Interviewer: The target is the FAD assembly factor SdhE from Methyloligella: MSETLELRRRRALYRATHRGSKEMDFLLGRYAGEAIGAMDDGDLTVLERLIDAPDPLLAECIYEGTRLGDAELDSLLGEIRRFHGFPAEPPQELTKN

The starting nanobody, numbered sequentially along its chain, is: QVQLVESGGGLVQPGGSLRLSCAASGFISDIFVMGWYRQAPGKQRELVARFYFSGGTHYADSVKGRFTISGDNAKNTVYLQMNSLKPEDTAVYYCNAILIDYSGGPSLKFYWGQGTQVTVSS

Modelled complex:
Amino acid sequence: MSETLELRRRRALYRATHRGSKEMDFLLGRYAGEAIGAMDDGDLTVLERLIDAPDPLLAECIYEGTRLGDAELDSLLGEIRRFHGFPAEPPQELTKN
Amino acid sequence: QVQLVESGGGLVQPGGSLRLSCAASGFISDIFVMGWYRQAPGKQRELVARFYFSGGTHYADSVKGRFTISGDNAKNTVYLQMNSLKPEDTAVYYCNAILIDYSGGPSLKFYWGQGTQVTVSS
Repeated sequence: MSETLELRRRRALYRATHRGSKEMDFLLGRYAGEAIGAMDDGDLTVLERLIDAPDPLLAECIYEGTRLGDAELDSLLGEIRRFHGFPAEPPQELTKN
Repeated sequence: QVQLVESGGGLVQPGGSLRLSCAASGFISDIFVMGWYRQAPGKQRELVARFYFSGGTHYADSVKGRFTISGDNAKNTVYLQMNSLKPEDTAVYYCNAILIDYSGGPSLKFYWGQGTQVTVSS
């Protein structure tokens, strides 16, 4: 790869902060702004895959705790939820009786 | 500070309808989500519906097709139309809002209303 790690980080941060809505810019962009300086190439690959997902799906995952079914993406979504103060996972009682 | 005021609860017979309202007031900058949770006696609080001000809604499976959430961005208000009510819908219904608070640097804040009682009884 001819791209430096720092250039890759800046591009991912730009994509996370320019989603086209205040809500998604805040949810993804604030997390990325705090976390991206510590990400290696592997971490960035996971972040980039999450960034490619549609905003309505990402919002559902962040607000409701819906899992995508991919261990790395779900772990990253958990970090994002924790960063914003959402519960680590919904208790069974928060969804249905 | 933000305050949520619910209204519209009451007693209805099975098959009846109610419409809940929740208005957010105070210093409000960016509300992302408003929604409704409910808590029946002896049970944990559960999500009923959410209204995303950016677009979209979410419903618990137990209320899909019977309940409709809608919002009015200009009034910072959400409504829950509850049709075909059943005894198991009996609960205290709580409004919730998620918004950005800029007062100490941007952060999410979570607000809850005091609750409104819905009782479905024959």

Designer: All structures and outcomes here are computed, with each effect drawn from comparing predicted interfaces rather than from measurement.

Interviewer: The first trial pairs S54K and H58A in the binder's CDR2. S54 hydrogen-bonds to the target's E23, and H58 rests against its E64. What happens?

Designer: Computed binding goes down sharply, and no reliable pose emerges. Lysine may be too long for serine's polar contact, and alanine too short to reach E64, but either could be responsible.

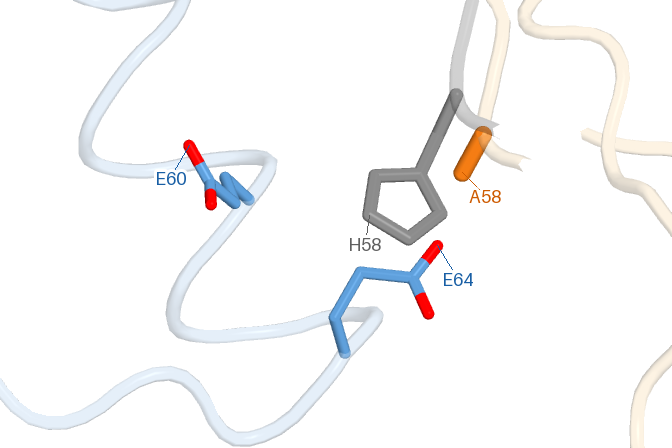
H58A is shown near E60 and E64, with the old side chain gray, the new one orange and target residues blue. In every panel, a dashed line is a polar contact in that particular model; only those that persist from model to model count as bonds in the text.

Interviewer: What about F110R in CDR3? The phenylalanine lies against the target's G85 and F86.

Designer: Computed binding goes down, leaving the nanobody's placement uncertain. That target loop probably suits a flat, nonpolar ring better than a flexible, charged chain.

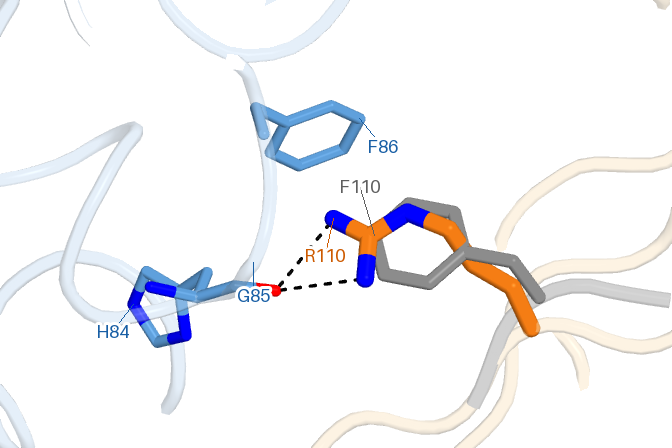
F110R is shown with the target's H84, G85 and F86.

Interviewer: Next come F32Y in CDR1 and L108M in CDR3. F32 touches the target's E23 and F26, while L108 meets its F26, H84 and F86.

Designer: Though both substitutions look mild, computed binding goes far down, with no trustworthy pose. The added hydroxyl or the loss of leucine's branched shape might spoil a close fit.

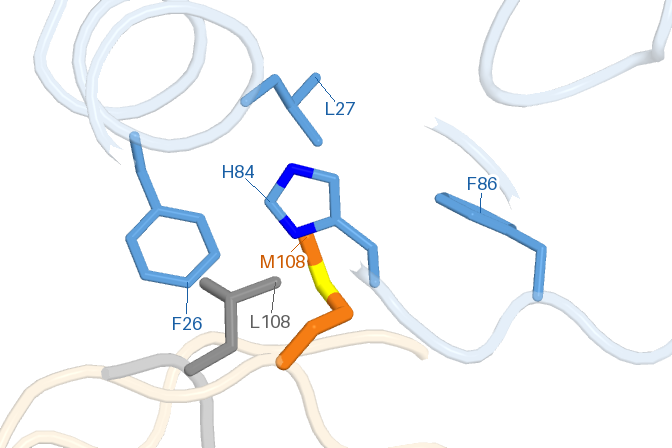
L108M is shown among the target's F26, L27, H84 and F86.

Interviewer: Suppose H58Y accompanies F110R, changing the residues that touch the target's E64 and its G85–F86 loop?

Designer: Predicted binding goes down. In a shifted pose, Y58 has no lasting contact, R110 touches F86 but not G85, and the binder's R45 reaches the target's L94. Tyrosine apparently cannot make up for the arginine.

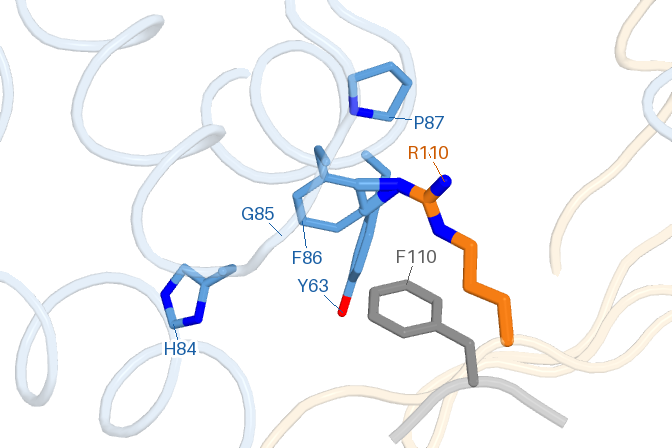
F110R is shown with the target's Y63, H84, G85, F86 and P87.

Interviewer: And V33Y with H58K? V33, in CDR1, sits against the target's Y63, and H58 against its E64.

Designer: Computed binding goes down, and the model settles on no clear arrangement. Tyrosine may crowd Y63, although the lysine could also be the cause.

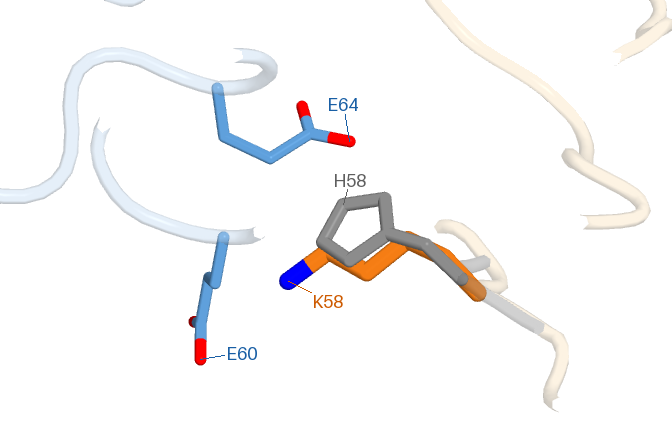
H58K is shown beside the target's E60 and E64.

Interviewer: Within CDR3, how do P106M and F110L fare? P106 leans on the target's F26, and F110 on its G85 and F86.

Designer: There is a large fall in computed binding, without a dependable pose. Leucine may cover the loop less well than a ring, and removing proline may loosen CDR3.

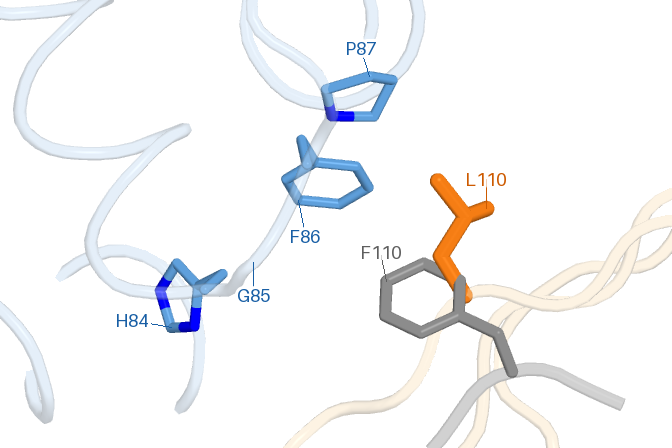
F110L is shown with the target's H84, G85, F86 and P87.

Interviewer: Now take F53Y and P106Y. F53, in CDR2, has no consistent target contact, and P106 touches the target's F26.

Designer: Computed binding goes up, making this the parent, the design that further substitutions build on. Y106 lies against the target's R30, and the backbone of Y53 hydrogen-bonds to E23. As the pose shifts, binder F32 reaches L27 and framework Y37 touches and hydrogen-bonds to E64. The binder gives up its D30 salt bridge to K22, its R50 packing on E64 and its Y52 hydrogen bond to E64. A ring alongside arginine is plausibly helpful, but neither substitution is isolated.

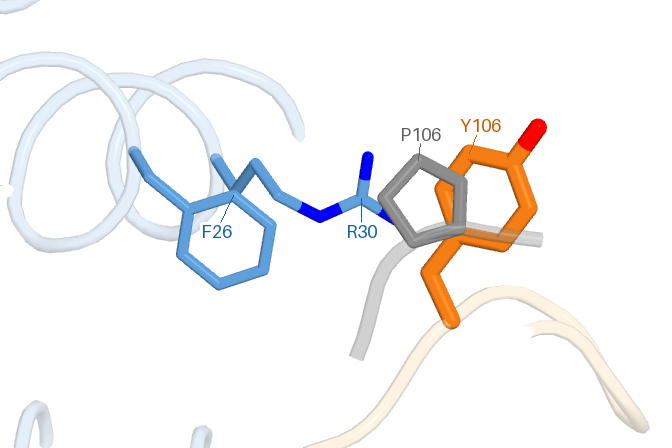
P106Y is shown near the target's F26 and R30.

Interviewer: What follows from G105L with Y106H? G105 makes no regular contact, while Y106 rests on the target's R30.

Designer: Computed binding goes down. Both new residues make backbone hydrogen bonds with R30, and H106 still lies against it. But the pose moves: the binder's Y52 and H58 engage E64, while Y37 leaves it and F32 leaves L27. Those losses may outweigh the gains.

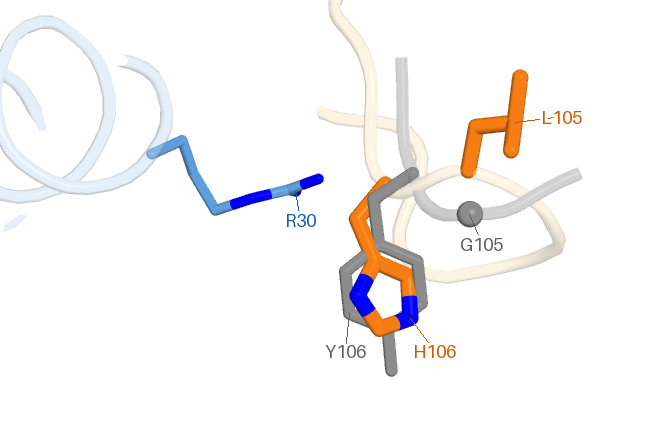
Y106H and G105L are shown with the target's R30.

Interviewer: I100V shortens a CDR3 residue that only grazes the target's F26. Does that matter?

Designer: It does: predicted binding goes down. Valine actually sits against F26, and the binder gains a D30 salt bridge to K22 and a Y106 backbone bond to R30. However, the shifted pose loses the same Y37 and F32 contacts. Perhaps the shorter side chain reaches F26 only at the expense of the fit elsewhere.

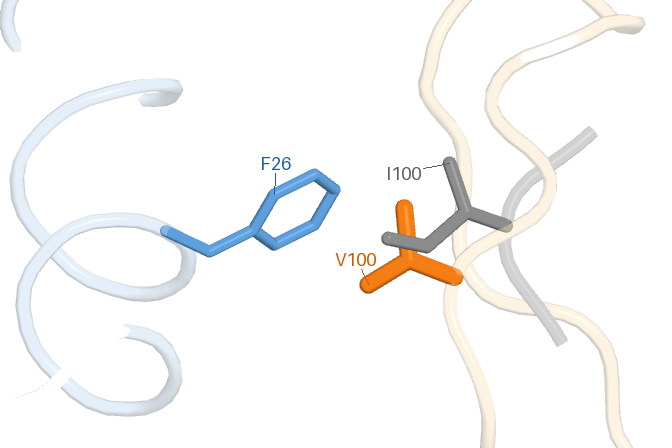
I100V is shown beside the target's F26.

Interviewer: Consider R50M with S54K in CDR2. R50 forms salt bridges with the target's E60 and E64 and touches Y63. S54 touches its K22 and hydrogen-bonds to E23.

Designer: Computed binding goes down steeply, and no convincing complex forms. Methionine cannot make salt bridges, and K54 would put a positive charge near K22. Either might do the damage.

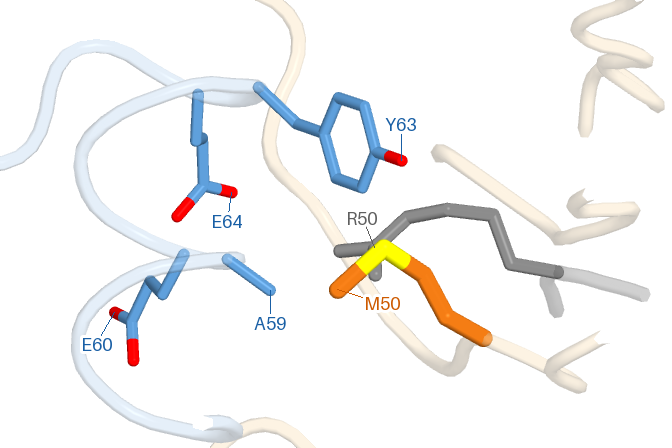
R50M is shown with the target's A59, E60, Y63 and E64.

Interviewer: What of Y106G and F110Q, replacing the rings that meet the target's R30 and its G85–F86 loop?

Designer: They send computed binding a long way down. G106 has only a backbone bond to R30, and Q110 touches F86 and A88. The pose shifts, so binder D30, I98 and W112 reach K22, F86 and P90 respectively, while Y37 loses E64 and F32 loses L27. The new contacts probably cannot replace so much nonpolar surface.

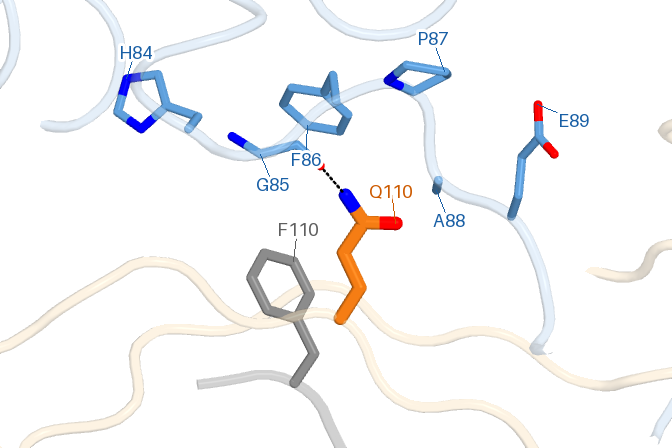
F110Q is shown along the target's loop from H84 to E89.

Interviewer: Then G105W with Y106E? In the parent, G105 has no steady partner and Y106 lies on the target's R30.

Designer: Predicted binding goes down heavily. W105 merely brushes R30, and E106 skims F26 and R30 without forming a salt bridge. In the altered pose, binder D30 pairs with K22 and Y52 bonds to E64, but the Y37–E64 and F32–L27 contacts go. Opposite charge alone seems a poor replacement for close packing.

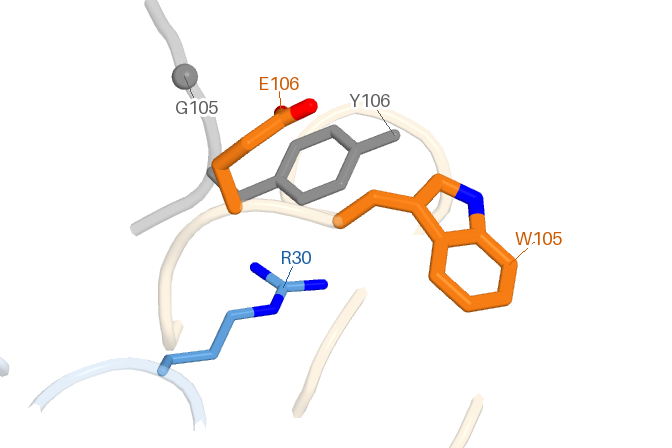
Y106E and G105W are shown near the target's R30.

Interviewer: Y52H is a single substitution in CDR2, where tyrosine touches the target's E23 and Y63. What is the result?

Designer: Computed binding goes up greatly, and this becomes the parent. H52 stays against Y63 and hydrogen-bonds to E23. Binder D30 regains its K22 salt bridge, F32 trades L27 for K22, and I98 reaches F86, while the backbone bonds of Y53 and S54 to E23 disappear. The smaller ring likely places a hydrogen-bond donor just where the glutamate can use it.

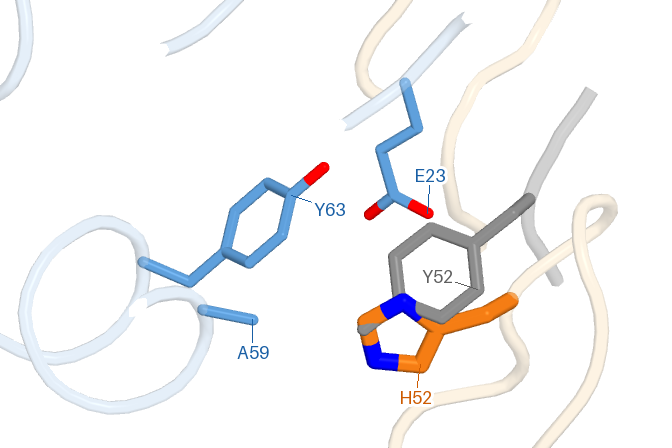
Y52H is shown with the target's E23, A59 and Y63.

Interviewer: How about R50K and L108Y? R50 pairs with the target's E60 and E64 and touches Y63, while L108 nestles among its F26, H84 and F86.

Designer: Down goes computed binding, by a wide margin, and the pose is unresolved. Lysine keeps the charge but lacks arginine's forked tip for spanning the glutamates, and tyrosine may overfill leucine's space.

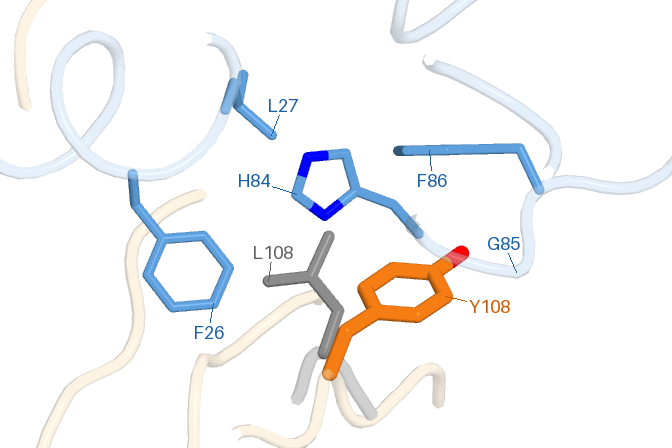
L108Y, laid onto the parent's pose, is shown with the target's F26, L27, H84, G85 and F86.

Interviewer: Next are F32S and I100Y. F32 contacts the target's K22, E23 and F26, and I100 also contacts F26.

Designer: Computed binding goes far down, with no credible placement. Serine may leave a gap near F26, or tyrosine may crowd it.

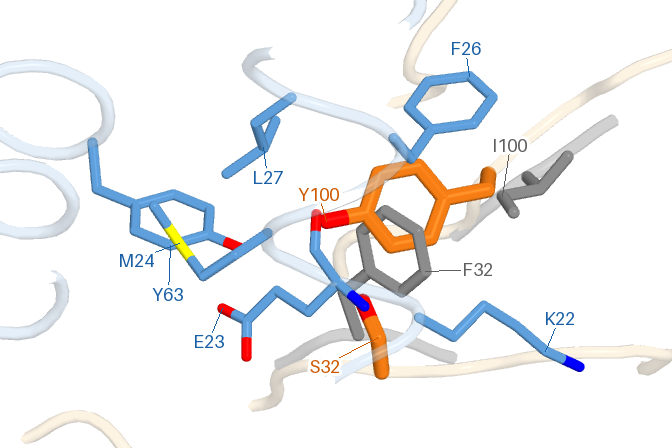
F32S and I100Y, laid onto the parent's pose, are shown with the target's K22, E23, M24, F26, L27 and Y63.

Interviewer: And H58K with L108W? H58 now touches and hydrogen-bonds to the target's E60, and L108 sits among its F26, H84 and F86.

Designer: The drop in computed binding is large, and the pose cannot be trusted. Tryptophan may be too bulky there, though H58K also appears in an earlier unfavorable pair.

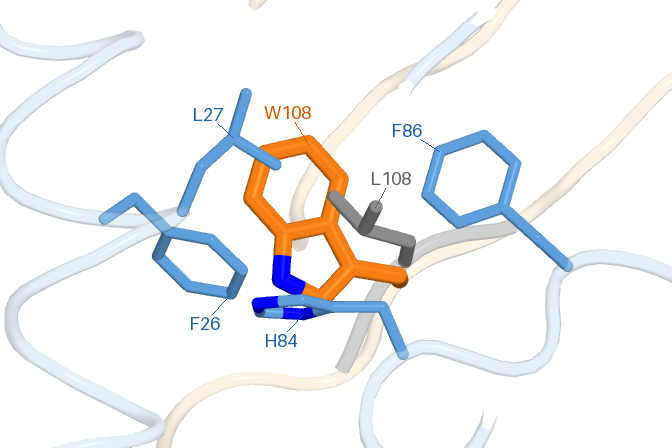
L108W, laid onto the parent's pose, is shown with the target's F26, L27, H84 and F86.

Interviewer: What do F32M and G105L do? F32 meets the target's K22, E23 and F26, and G105 just brushes its R30.

Designer: Computed binding holds about level, so the parent stays. M32 touches E23, L27 and Y63, and L105 makes a backbone bond to R30. Position 32 apparently can do without a ring, unless the substitutions offset each other.

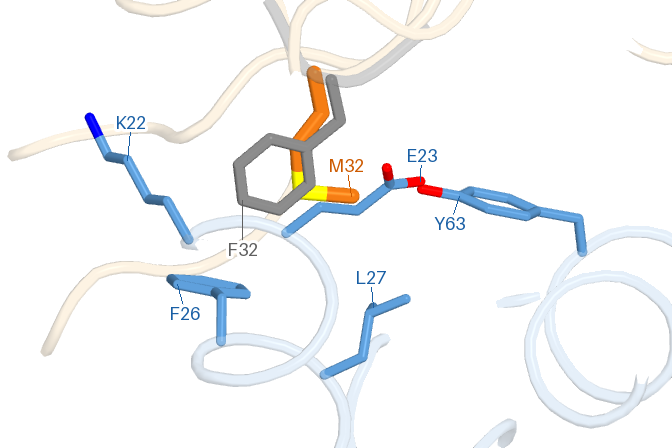
F32M is shown with the target's K22, E23, F26, L27 and Y63.

Interviewer: Now F32L with Y106I. F32 has those same partners, while Y106 lies against the target's R30 and makes a backbone bond to it.

Designer: Computed binding goes up, giving a new parent. I106 keeps both interactions with R30 and adds F26, while L32 touches only E23. Isoleucine may fit well between F26 and R30, but its share cannot be separated from leucine's.

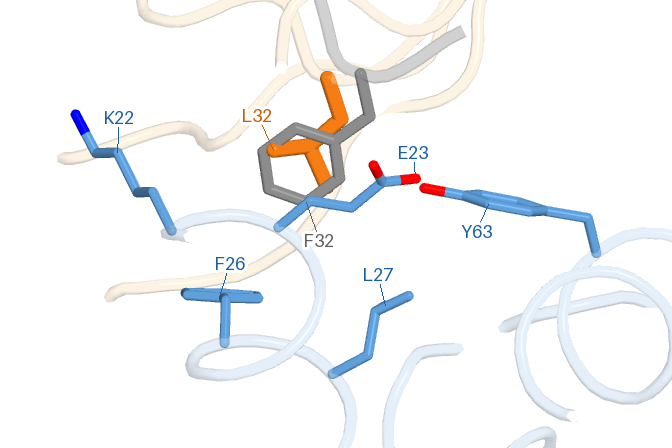
F32L is shown with the target's K22, E23, F26, L27 and Y63.

Interviewer: What about I100D, where isoleucine rests on the target's F26?

Designer: That takes predicted binding down sharply, with no stable pose. Burying a charged carboxylate against a nonpolar ring is probably costly.

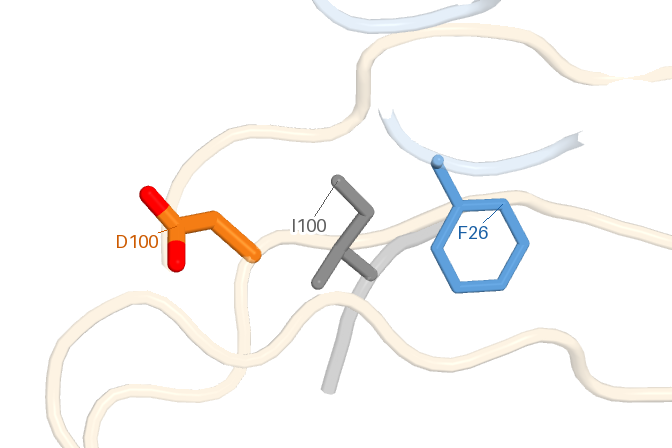
I100D is shown beside the target's F26.

Interviewer: Which design comes out best overall?

Designer: The one carrying F32L, Y52H, F53Y and P106I. Its interface is confidently modelled, and its computed binding is far above the start's: QVQLVESGGGLVQPGGSLRLSCAASGFISDILVMGWYRQAPGKQRELVARFHYSGGTHYADSVKGRFTISGDNAKNTVYLQMNSLKPEDTAVYYCNAILIDYSGGISLKFYWGQGTQVTVSS

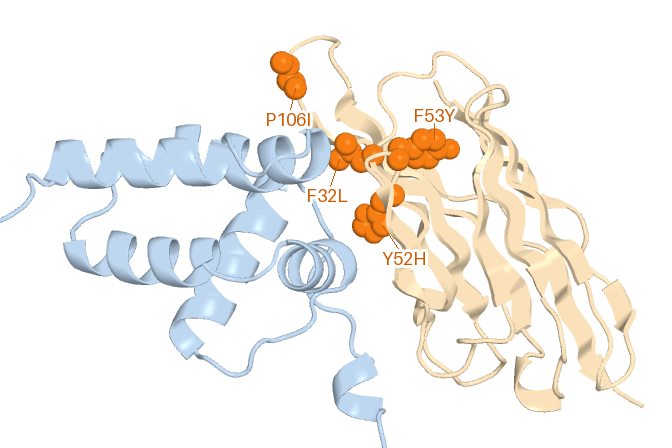
The final complex is shown with the target pale blue, the binder pale orange and side chains that differ from the start as orange spheres.

Interviewer: So what does this target want from a binder?

Designer: The predictions favor fitted nonpolar side chains over the target's F26 and its H84–F86 loop: the binder's I100, I106, L108 and F110, with I106 also meeting R30. Binder V33 and I98 cover the target's Y63, and position 32 accepts a medium-sized nonpolar residue such as leucine.

Around these, the target's glutamates favor well-placed donors. Binder H52 and S54 bond to E23, R50 bridges E60 and E64, H58 bonds to E60, and Y37 to E64. Binder D30 pairs with the target's K22. Histidine at 52 is the clearest single gain.

The predictions argue against charge at 100 or 110, and against shortening I100. More tentatively, since the evidence comes from pairs, avoid large rings at 108, glycine or glutamate at 106, lysine at 54, and replacing R50 or H58.